# A nanobody against an Acinetobacter isochorismatase family protein

The target is an isochorismatase family protein from an unclassified Acinetobacter.

Target sequence: MSAPQNKQALIVLDMQNGLFHAPQPPFEAHQLLQNINQLIDYAHLKQIPVFAIRHVGSDHTPLASTSPLTQFIAELNIDHDLDQVLEKTRPNCFFQTNLEQRLKSLNIQELIVCGLKTEFCIDSTCRAAKDLRCN

Starting nanobody, numbered sequentially rather than by an antibody scheme: QVQLVESGGGLVQPGRSLRLSCAASGYEFSFRVAAWYRQAPGKQRELVASILKNGGSDYADSVKGRFTISRDNGKNTVYLQMNSLKPEDTAVYYCNVYYNDYWGQGTQVTVSS

In silico complex, binder last:
């Protein structure tokens, strides 16, 4: 008999310096950050795996993986030792990343997606993540 | 490298209390979360309580109101105060700071008349 519970993972997209602290910041950036951090805290308390994904570009650009602009913002509640950190080069966070492999190895059946630019990774779980953020 | 050592278990009668300790060494409590799990014979390991670095906590429904998780970041220690113990609480208790990554020997709690 399989366990009936639906294993979840939290995907946190692009909460990085160059996007969050841009000259034209995200709409209601302070509230967005609070909501995302509440989701991360919830995931930690429930032992739901957290995947923090940042967007990077070429090594010779301001979006290099070592650039301060592509690092996660300091106020994000991720744990760099416990949470899974991934880099992506396309809006599709599965393209040429090992995200799908990691999700399968943890038997994840449901994703909660939050962060910046979620419109490019839209699925039905965005509404569930928004409901959790409003908690 | 983290080493976690659980202690404080024992044999107690129903209705009594125990306090479990988990000492972390080789590692500071910079983690955002620590947790207690338990595993009864023939059952899967289950999350009992968890606590964030800032003290926010959560509990399994079966232990709410009876168990209290706490942490002392200065001593790298996490505690589980278990009050009003029931036979159903009999299990090996483990602390953990990683999702399913590493488990120590745990500490046995037996609640029996």
């Amino acid at each position: 008999m399989s366990a009936p519970q639906n294993k979840q993972a939290l995907i946190v997209l692009d909460m990085q310096n160059g996007l969050f602290h841009a000259p034209q910041p995200p709409f209601e950036a302070h509230q967005l950050l609070q909501n995302i951090n509440q989701l991360i805290d919830y995931a930690h308390l429930k032992q739901i795996p957290v995947f923090a994904i940042r967007h990077v570009g070429s090594d010779h650009t301001p979006l290099a993986s070592t650039s301060p602009l592509t690092q996660f913002i300091a106020e994000l509640n991720i744990d760099h030792d416990l949470d899974q950190v991934l880099e992506k080069t396309r809006p599709n966070c599965f393209f040429q990343t090992n995200l799908e492999q990691r999700l399968k190895s943890l038997n994840i059946q449901e994703l909660i997606v939050c962060g910046l630019k979620t419109e490019f990774c839209i699925d039905s779980t965005c509404r569930a993540a928004k409901d959790l953020r409003c908690n | 490298q983290v080493q976690l050592v659980e202690s404080g278990g024992g044999l107690v009668q129903p209705g009594r209390s125990l306090r479990l300790s988990c000492a972390a060494s080789g590692y500071e409590f910079s983690f955002r979360v620590a947790a207690w799990y338990r595993q009864a014979p023939g059952k899967q390991r289950e999350l009992v309580a968890s606590i964030l670095k800032n003290g926010g906590s959560d509990y399994a429904d079966s232990v709410k109101g009876r168990f209290t998780i706490s942490r002392d970041n200065g001593k790298n220690t996490v505690y589980l105060q278990m009050n009003s113990l029931k036979p159903e609480d009999t299990a090996v208790y483990y602390c953990n700071v990683y999702y399913n990554d590493y488990w120590g020997q745990g500490t046995q709690v037996t609640v029996s008349s």

All structures and effects on binding described here come from computational prediction, and none from laboratory measurement.

## CDR1 and the target's acidic loop

Q: Would the binder replacement F29K make predicted binding better or worse than in the starting design?

A: Better. In CDR1, F29 has no stable contact with the target, whereas lysine forms a salt bridge with target D81. Binder Y27 also gains a hydrogen bond to D81, while binder R32 loses its backbone hydrogen bond to target D79. A positive charge appears to suit this acidic loop. The variant becomes the parent, the best design so far, on which the next step builds.

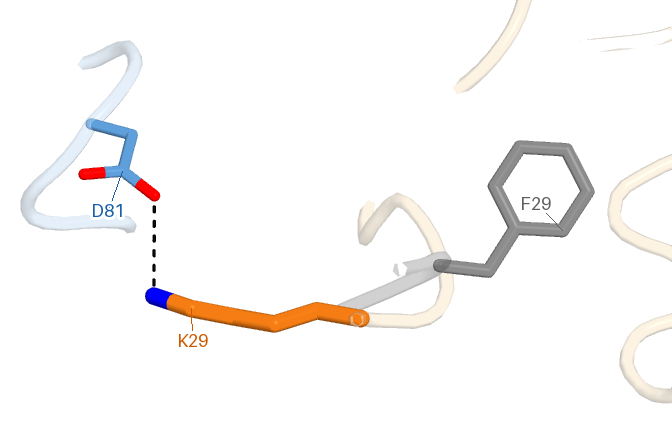
F29K beside target D81, with the old side chain in gray, the new one in orange and the target residue in blue. In every panel, a dashed line is a polar contact in that particular model; the discussion ignores those that don't recur across predictions.

## The three CDRs along the target's helix and loops

Q: What is the expected binding outcome of R32K+L52Y+Y99Q?

A: Likely severely impaired, so the parent stays. In the parent, R32 lies against target H44, N77 and D79, L52 against target D41 and L45, and Y99 along target Q47, I48 and P49. The variant cannot be placed reliably on the target, and with all three CDRs altered, no single replacement can take the blame.

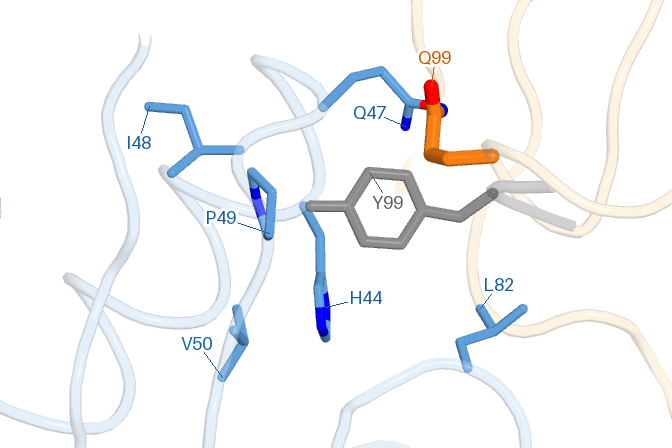
Y99Q, overlaid on the parent's pose, near target Q47, I48, P49 and L82.

Q: How does S50G+I51T+L52S, all in CDR2, affect recognition of the target?

A: Predicted recognition suffers, and the parent is kept. Glycine loses the hydrogen bond from S50 to the backbone of target L45, while position 51 remains peripheral. S52 still meets L45 and hydrogen-bonds to target D41, but the binder shifts. Its R32 gains salt bridges to target D79 and D81 while leaving H44 and the N77 backbone, and its Y27 loses the bond to D81. The new contacts apparently do not repay the losses.

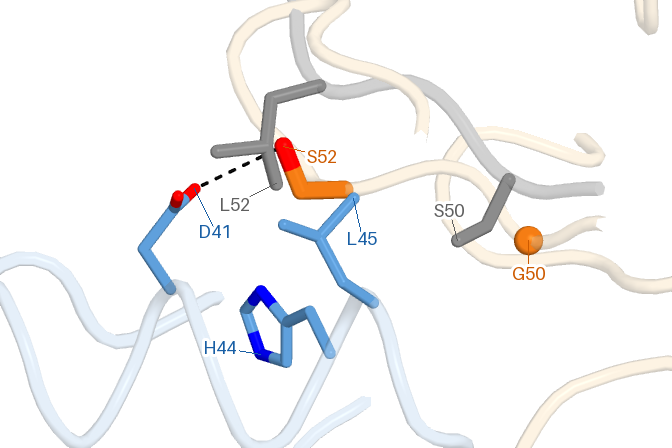
L52S and S50G beside target D41, H44 and L45.

Q: Is R32K alone tolerated without loss of affinity?

A: Yes, predicted affinity is about unchanged. Arginine rests against target H44, N77 and D79 and hydrogen-bonds to the N77 backbone. Lysine settles against target I78 and D79 instead, and binder Y27 gains packing on target D81. Keeping a positive charge near the acidic loop may be enough. With no clear gain, the replacement is set aside.

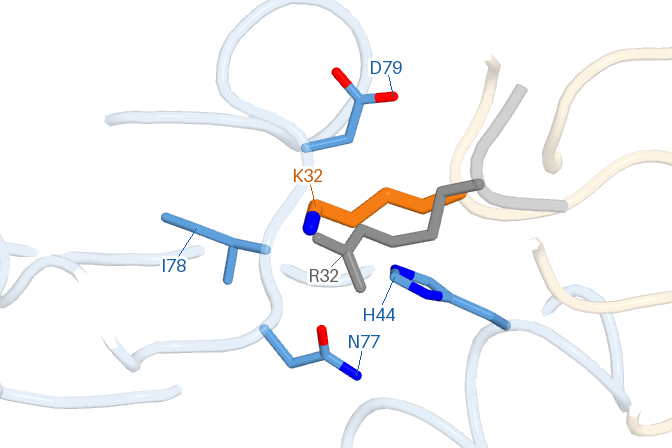
R32K among target H44, N77, I78 and D79.

Q: Would passing over A35Q mean missing a better binder?

A: No, predicted binding declines sharply, and the parent stands. A35 in CDR1 only grazes target Q47, and with glutamine no dependable binding arrangement emerges. Probably the space accommodates a methyl group but not a long polar side chain. A light contact need not mean there is room to grow.

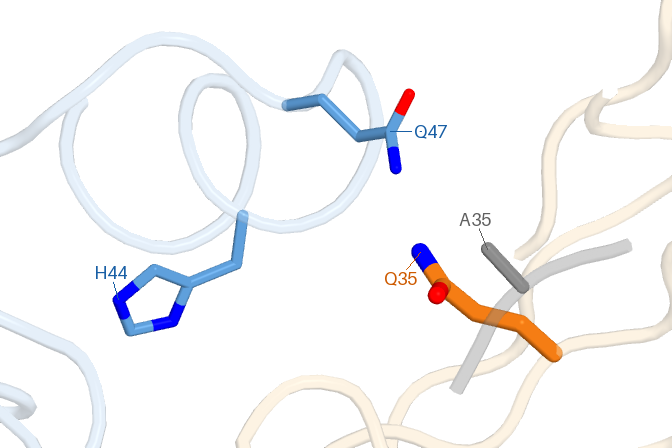
A35Q near target H44 and Q47.

Q: What does L52I do to the interaction?

A: It loosens the modelled interaction, so leucine stays. Isoleucine still meets target D41 and L45 and even adds H44, but the binder's framework residue L47 loses its packing against target K46. Branching closer to the backbone may change how the binder sits on the helix, although the side chain's size is the same.

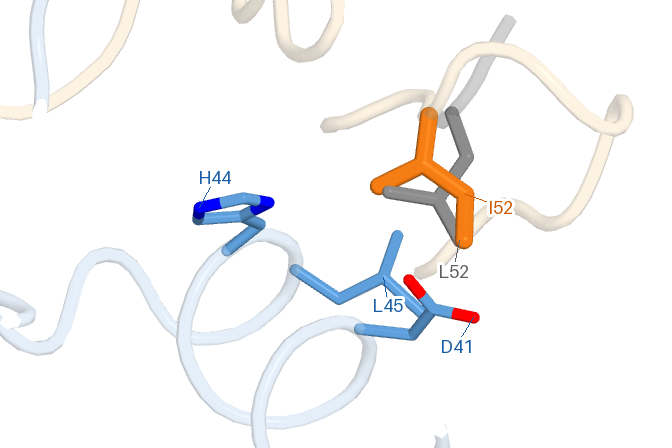
L52I against target D41, H44 and L45.

Q: Would Y27M+D58E+Y99W bind better or worse than the parent?

A: Far worse in the prediction, and it is discarded. Methionine lacks the hydroxyl of Y27, the hydrogen-bond partner of target D81. Glutamate lengthens the CDR2 side chain that forms a salt bridge with target K46. Tryptophan enlarges the CDR3 residue that lies along target Q47 to P49 and bonds to the I48 backbone. The variant's placement is uncertain, and these effects cannot be separated.

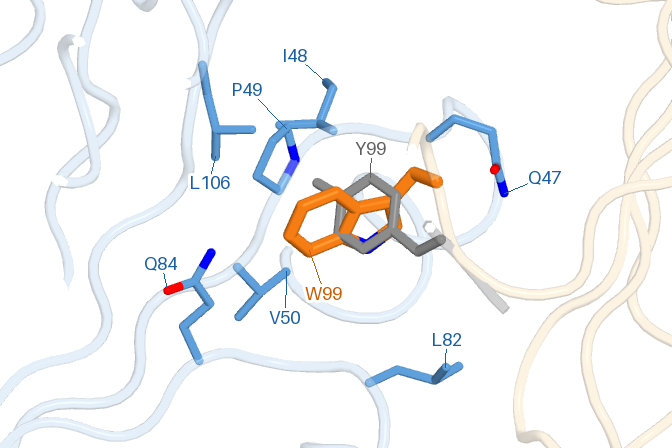
Y99W with nearby target residues, including Q47, I48, P49 and L82.

Q: What binding outcome should we expect from V97A?

A: Likely impaired, so valine is retained. V97 in CDR3 merely brushes target L82, and alanine keeps no consistent contact. Binder Y27 also loses its hydrogen bond to target D81, suggesting that valine's bulk helps hold neighbouring binder residues in position.

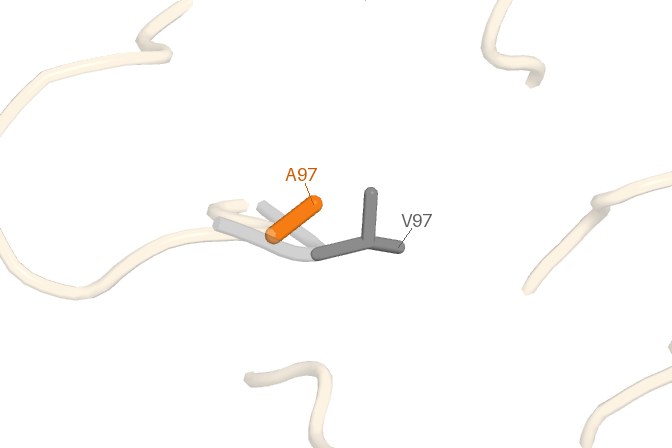
V97A, with no target residue close enough to be drawn.

Q: How does recognition respond to L52G?

A: Predicted recognition suffers greatly, and the parent remains. Glycine removes the side chain covering target D41 and L45, and no convincing complex results. Lost hydrophobic packing and a more flexible CDR2 could both contribute. Together with L52I, this suggests that both the bulk and the shape of leucine matter.

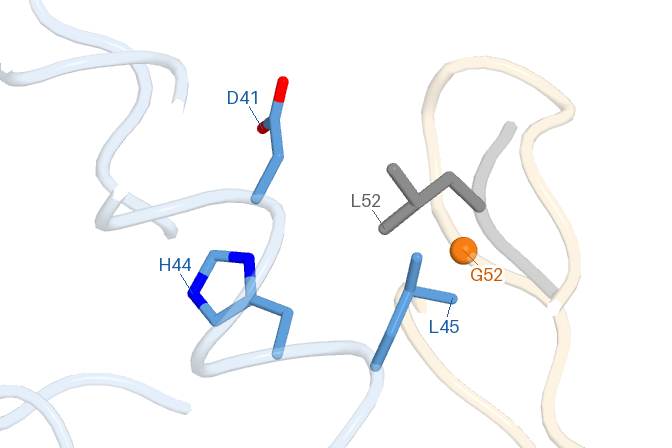
L52G beside target D41, H44 and L45.

Q: Can the binder take R32E without losing affinity?

A: No, predicted affinity falls, so arginine stays. The parent's contacts with target H44, N77 and D79 cannot be followed into the variant, whose position is unreliable. Since lysine is tolerated here, a plausible cause is repulsion between glutamate and the target's D79 and D81.

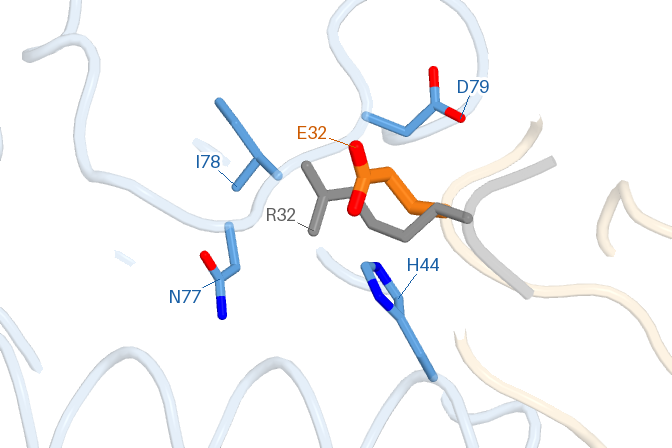
R32E near target H44, N77, I78 and D79.

Q: Would passing over R32K+S57T+Y99M cost us a better binder?

A: Yes, it is predicted to bind better, and it becomes the parent, with F29K retained. This time K32 keeps the bond to the target's N77 backbone, adds one to the N77 side chain, and nestles against H44, D79 and L82. T57, like serine, only skims target L45. M99 gives up tyrosine's contact with target P49 and its bond to the I48 backbone, but keeps Q47 and I48 and reaches L82.

Flexible, nonpolar methionine may suit that hydrophobic patch. R32K alone makes little difference, but the credit here belongs to the combination.

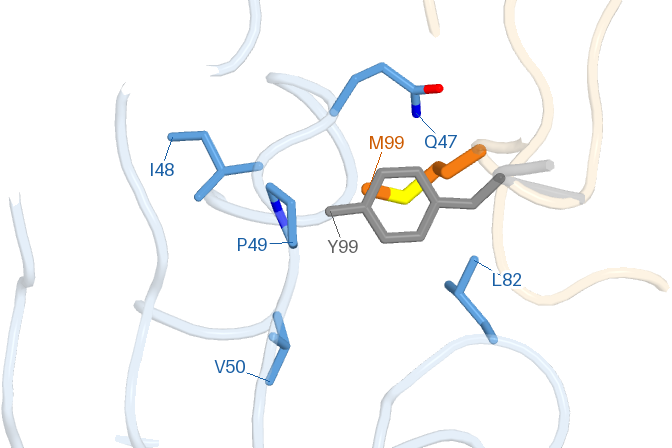
Y99M among target Q47, I48, P49, V50 and L82.

## The rim near target L82 and L45

Q: What does Y98L do to the interaction?

A: It tightens the modelled interaction and joins the parent. Both tyrosine and leucine at this CDR3 position make only glancing contact with target D81 and L82, so their own contacts do not explain the gain. Binder Y27 now packs against D81, perhaps because the smaller leucine lets it settle closer.

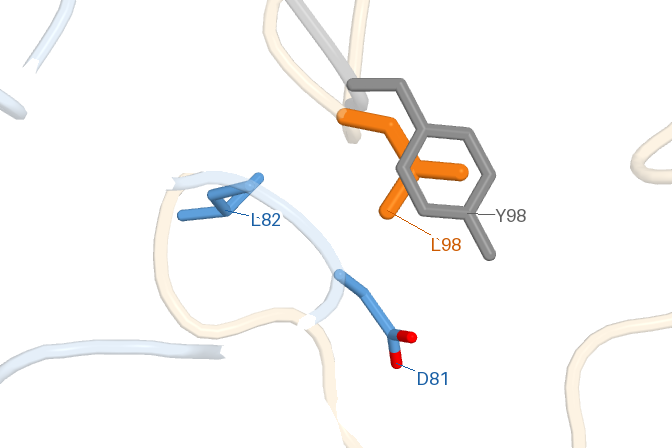
Y98L beside target D81 and L82.

Q: Would G56F bind better or worse than this parent?

A: Neither; predicted binding is about the same, and glycine stays. This CDR2 position hardly reaches target L45 with either residue. An added aromatic ring seems to offer little unless it finds a surface to cover.

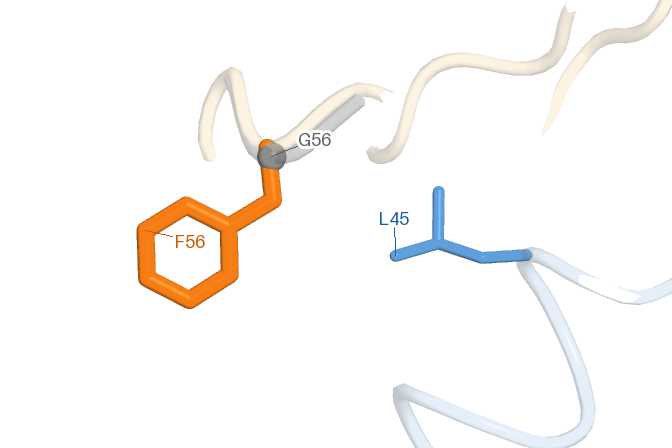
G56F near target L45.

## CDR1 and CDR2 around the target's helix

Q: What is the expected outcome of K32H+L52D+N54S?

A: Binding is likely much impaired, and the parent is unchanged. Histidine is shorter than the lysine that bonds to target N77, and is mostly uncharged. Aspartate puts a negative charge where leucine meets target D41 and L45. Serine replaces an asparagine that scarcely reaches D41. Earlier steps make positions 32 and 52 the likelier causes, but there is no trustworthy complex to inspect.

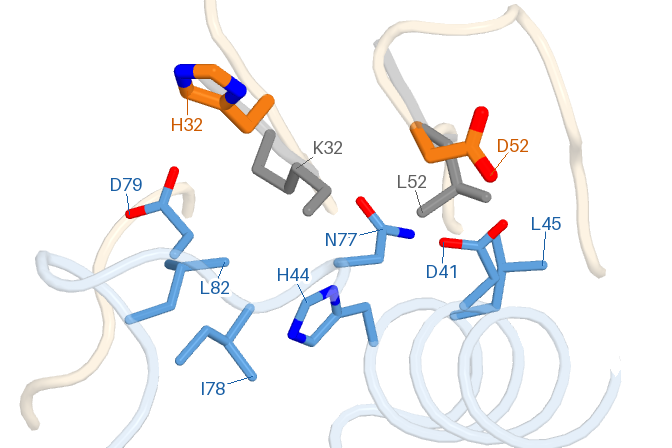
K32H and L52D, overlaid on the parent's pose, with target residues including D41, H44, L45, N77 and D79.

Q: Is D58Y tolerated without loss of affinity?

A: Yes, computed affinity is essentially unchanged, though the replacement is not carried forward. Tyrosine loses the salt bridge to target K46 but still lies against L45 and K46. Either that bridge contributes little, as is common for charges exposed to water, or the ring's packing compensates.

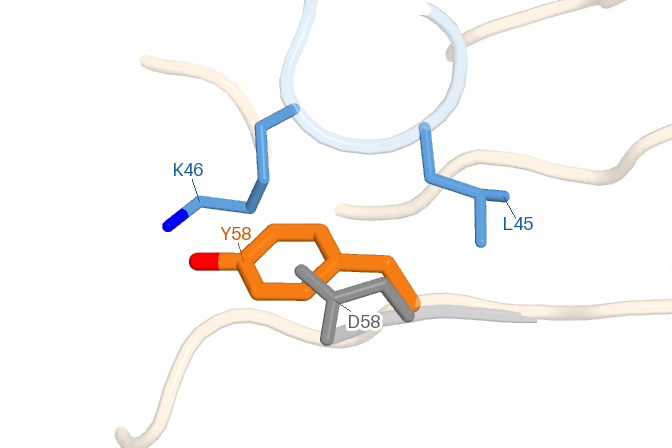
D58Y against target L45 and K46.

Q: Would leaving out T57I mean missing a better binder?

A: No, it is predicted to bind about as well, so threonine remains. Both residues sit at the fringe of target L45. Binder N54 gains a hydrogen bond to target D41, but an extra bond need not bring a net benefit.

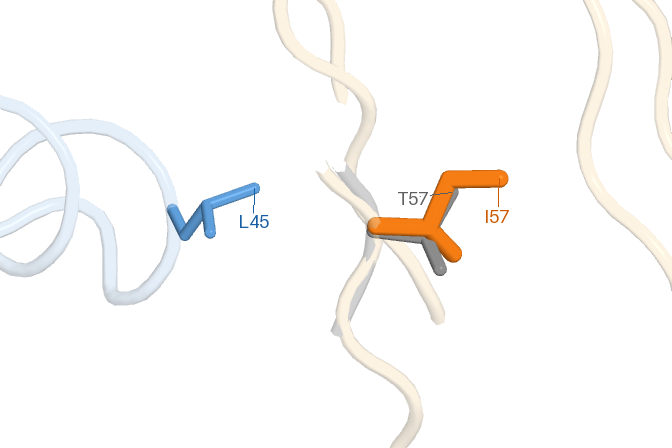
T57I near target L45.

Q: What does N54M do to the interaction?

A: Nothing notable; the modelled interaction holds, and the parent is kept. Asparagine has only a faint contact with target D41, and methionine finds no lasting partner. This part of CDR2 appears to contribute little directly.

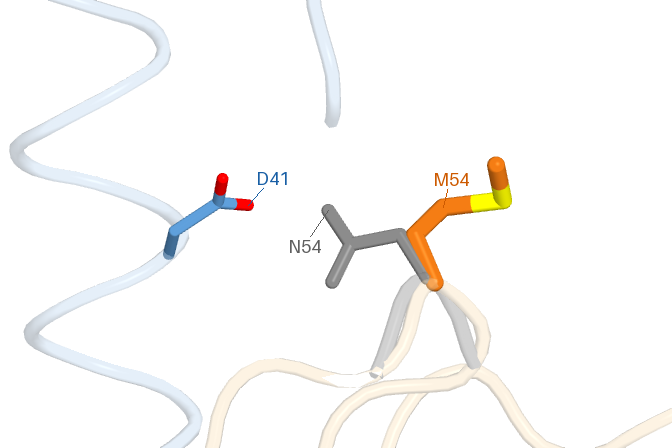
N54M near target D41.

Q: Would V33I+S50T+V97A bind better or worse than the parent?

A: Far worse by prediction, so it is not adopted. In the parent, V33 fits against target H44 and L82, S50 bonds to the backbone of target L45, and V97 lightly meets L82. The variant has no well-defined placement. V97A is already unfavorable alone in an earlier parent, and extra bulk at 33 and 50 may crowd the interface, though neither of those replacements is tested separately.

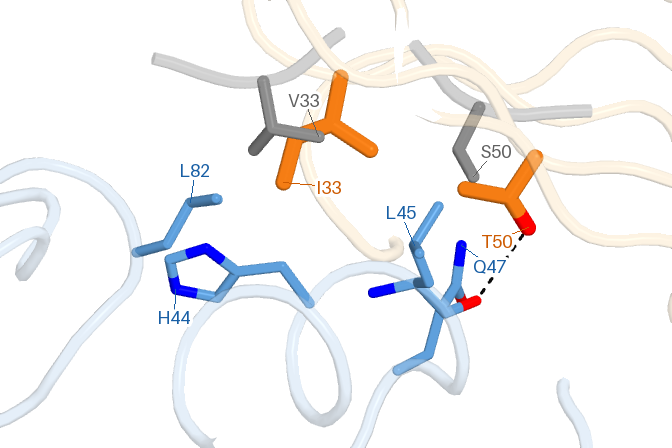
V33I and S50T with target H44, L45, Q47 and L82.

## The whole interface

The best design carries F29K+R32K+S57T+Y98L+Y99M. It is predicted to bind far better than the starting nanobody, and its interface is modelled with confidence.

Final sequence: QVQLVESGGGLVQPGRSLRLSCAASGYEKSFKVAAWYRQAPGKQRELVASILKNGGTDYADSVKGRFTISRDNGKNTVYLQMNSLKPEDTAVYYCNVLMNDYWGQGTQVTVSS

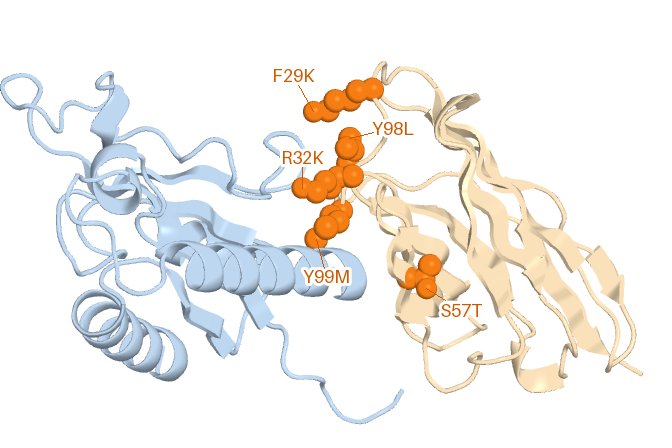
The final complex, with the target in pale blue, the binder in pale orange and side chains that differ from the start as orange spheres.

At the target's acidic loop, the predictions favor positive charges and hydrogen-bond donors in CDR1. In the final design, binder K29 forms salt bridges with target D79 and D81, binder K32 bonds to target N77, and binder Y27 both bonds to and packs against D81.

Around the end of the target's helix, they favor a close fit: leucine at binder position 52 over target D41 and L45, serine at 50 bonding to the L45 backbone, and a small alanine at 35 beside target Q47. Binder V33 covers target H44 and L82, while the framework's Y37 and L47 meet target Q47.

In CDR3, they favor medium-sized nonpolar side chains: V97, L98 and M99. The methionine spans target H44, Q47, I48 and L82, although its support comes only from a combined step. Single replacements at binder positions 54, 56, 57 and 58 change little.

For predicted binding, the things to avoid are a negative charge at binder position 32, added bulk at 35, trimming the valine at 97, and reshaping or removing the leucine at 52.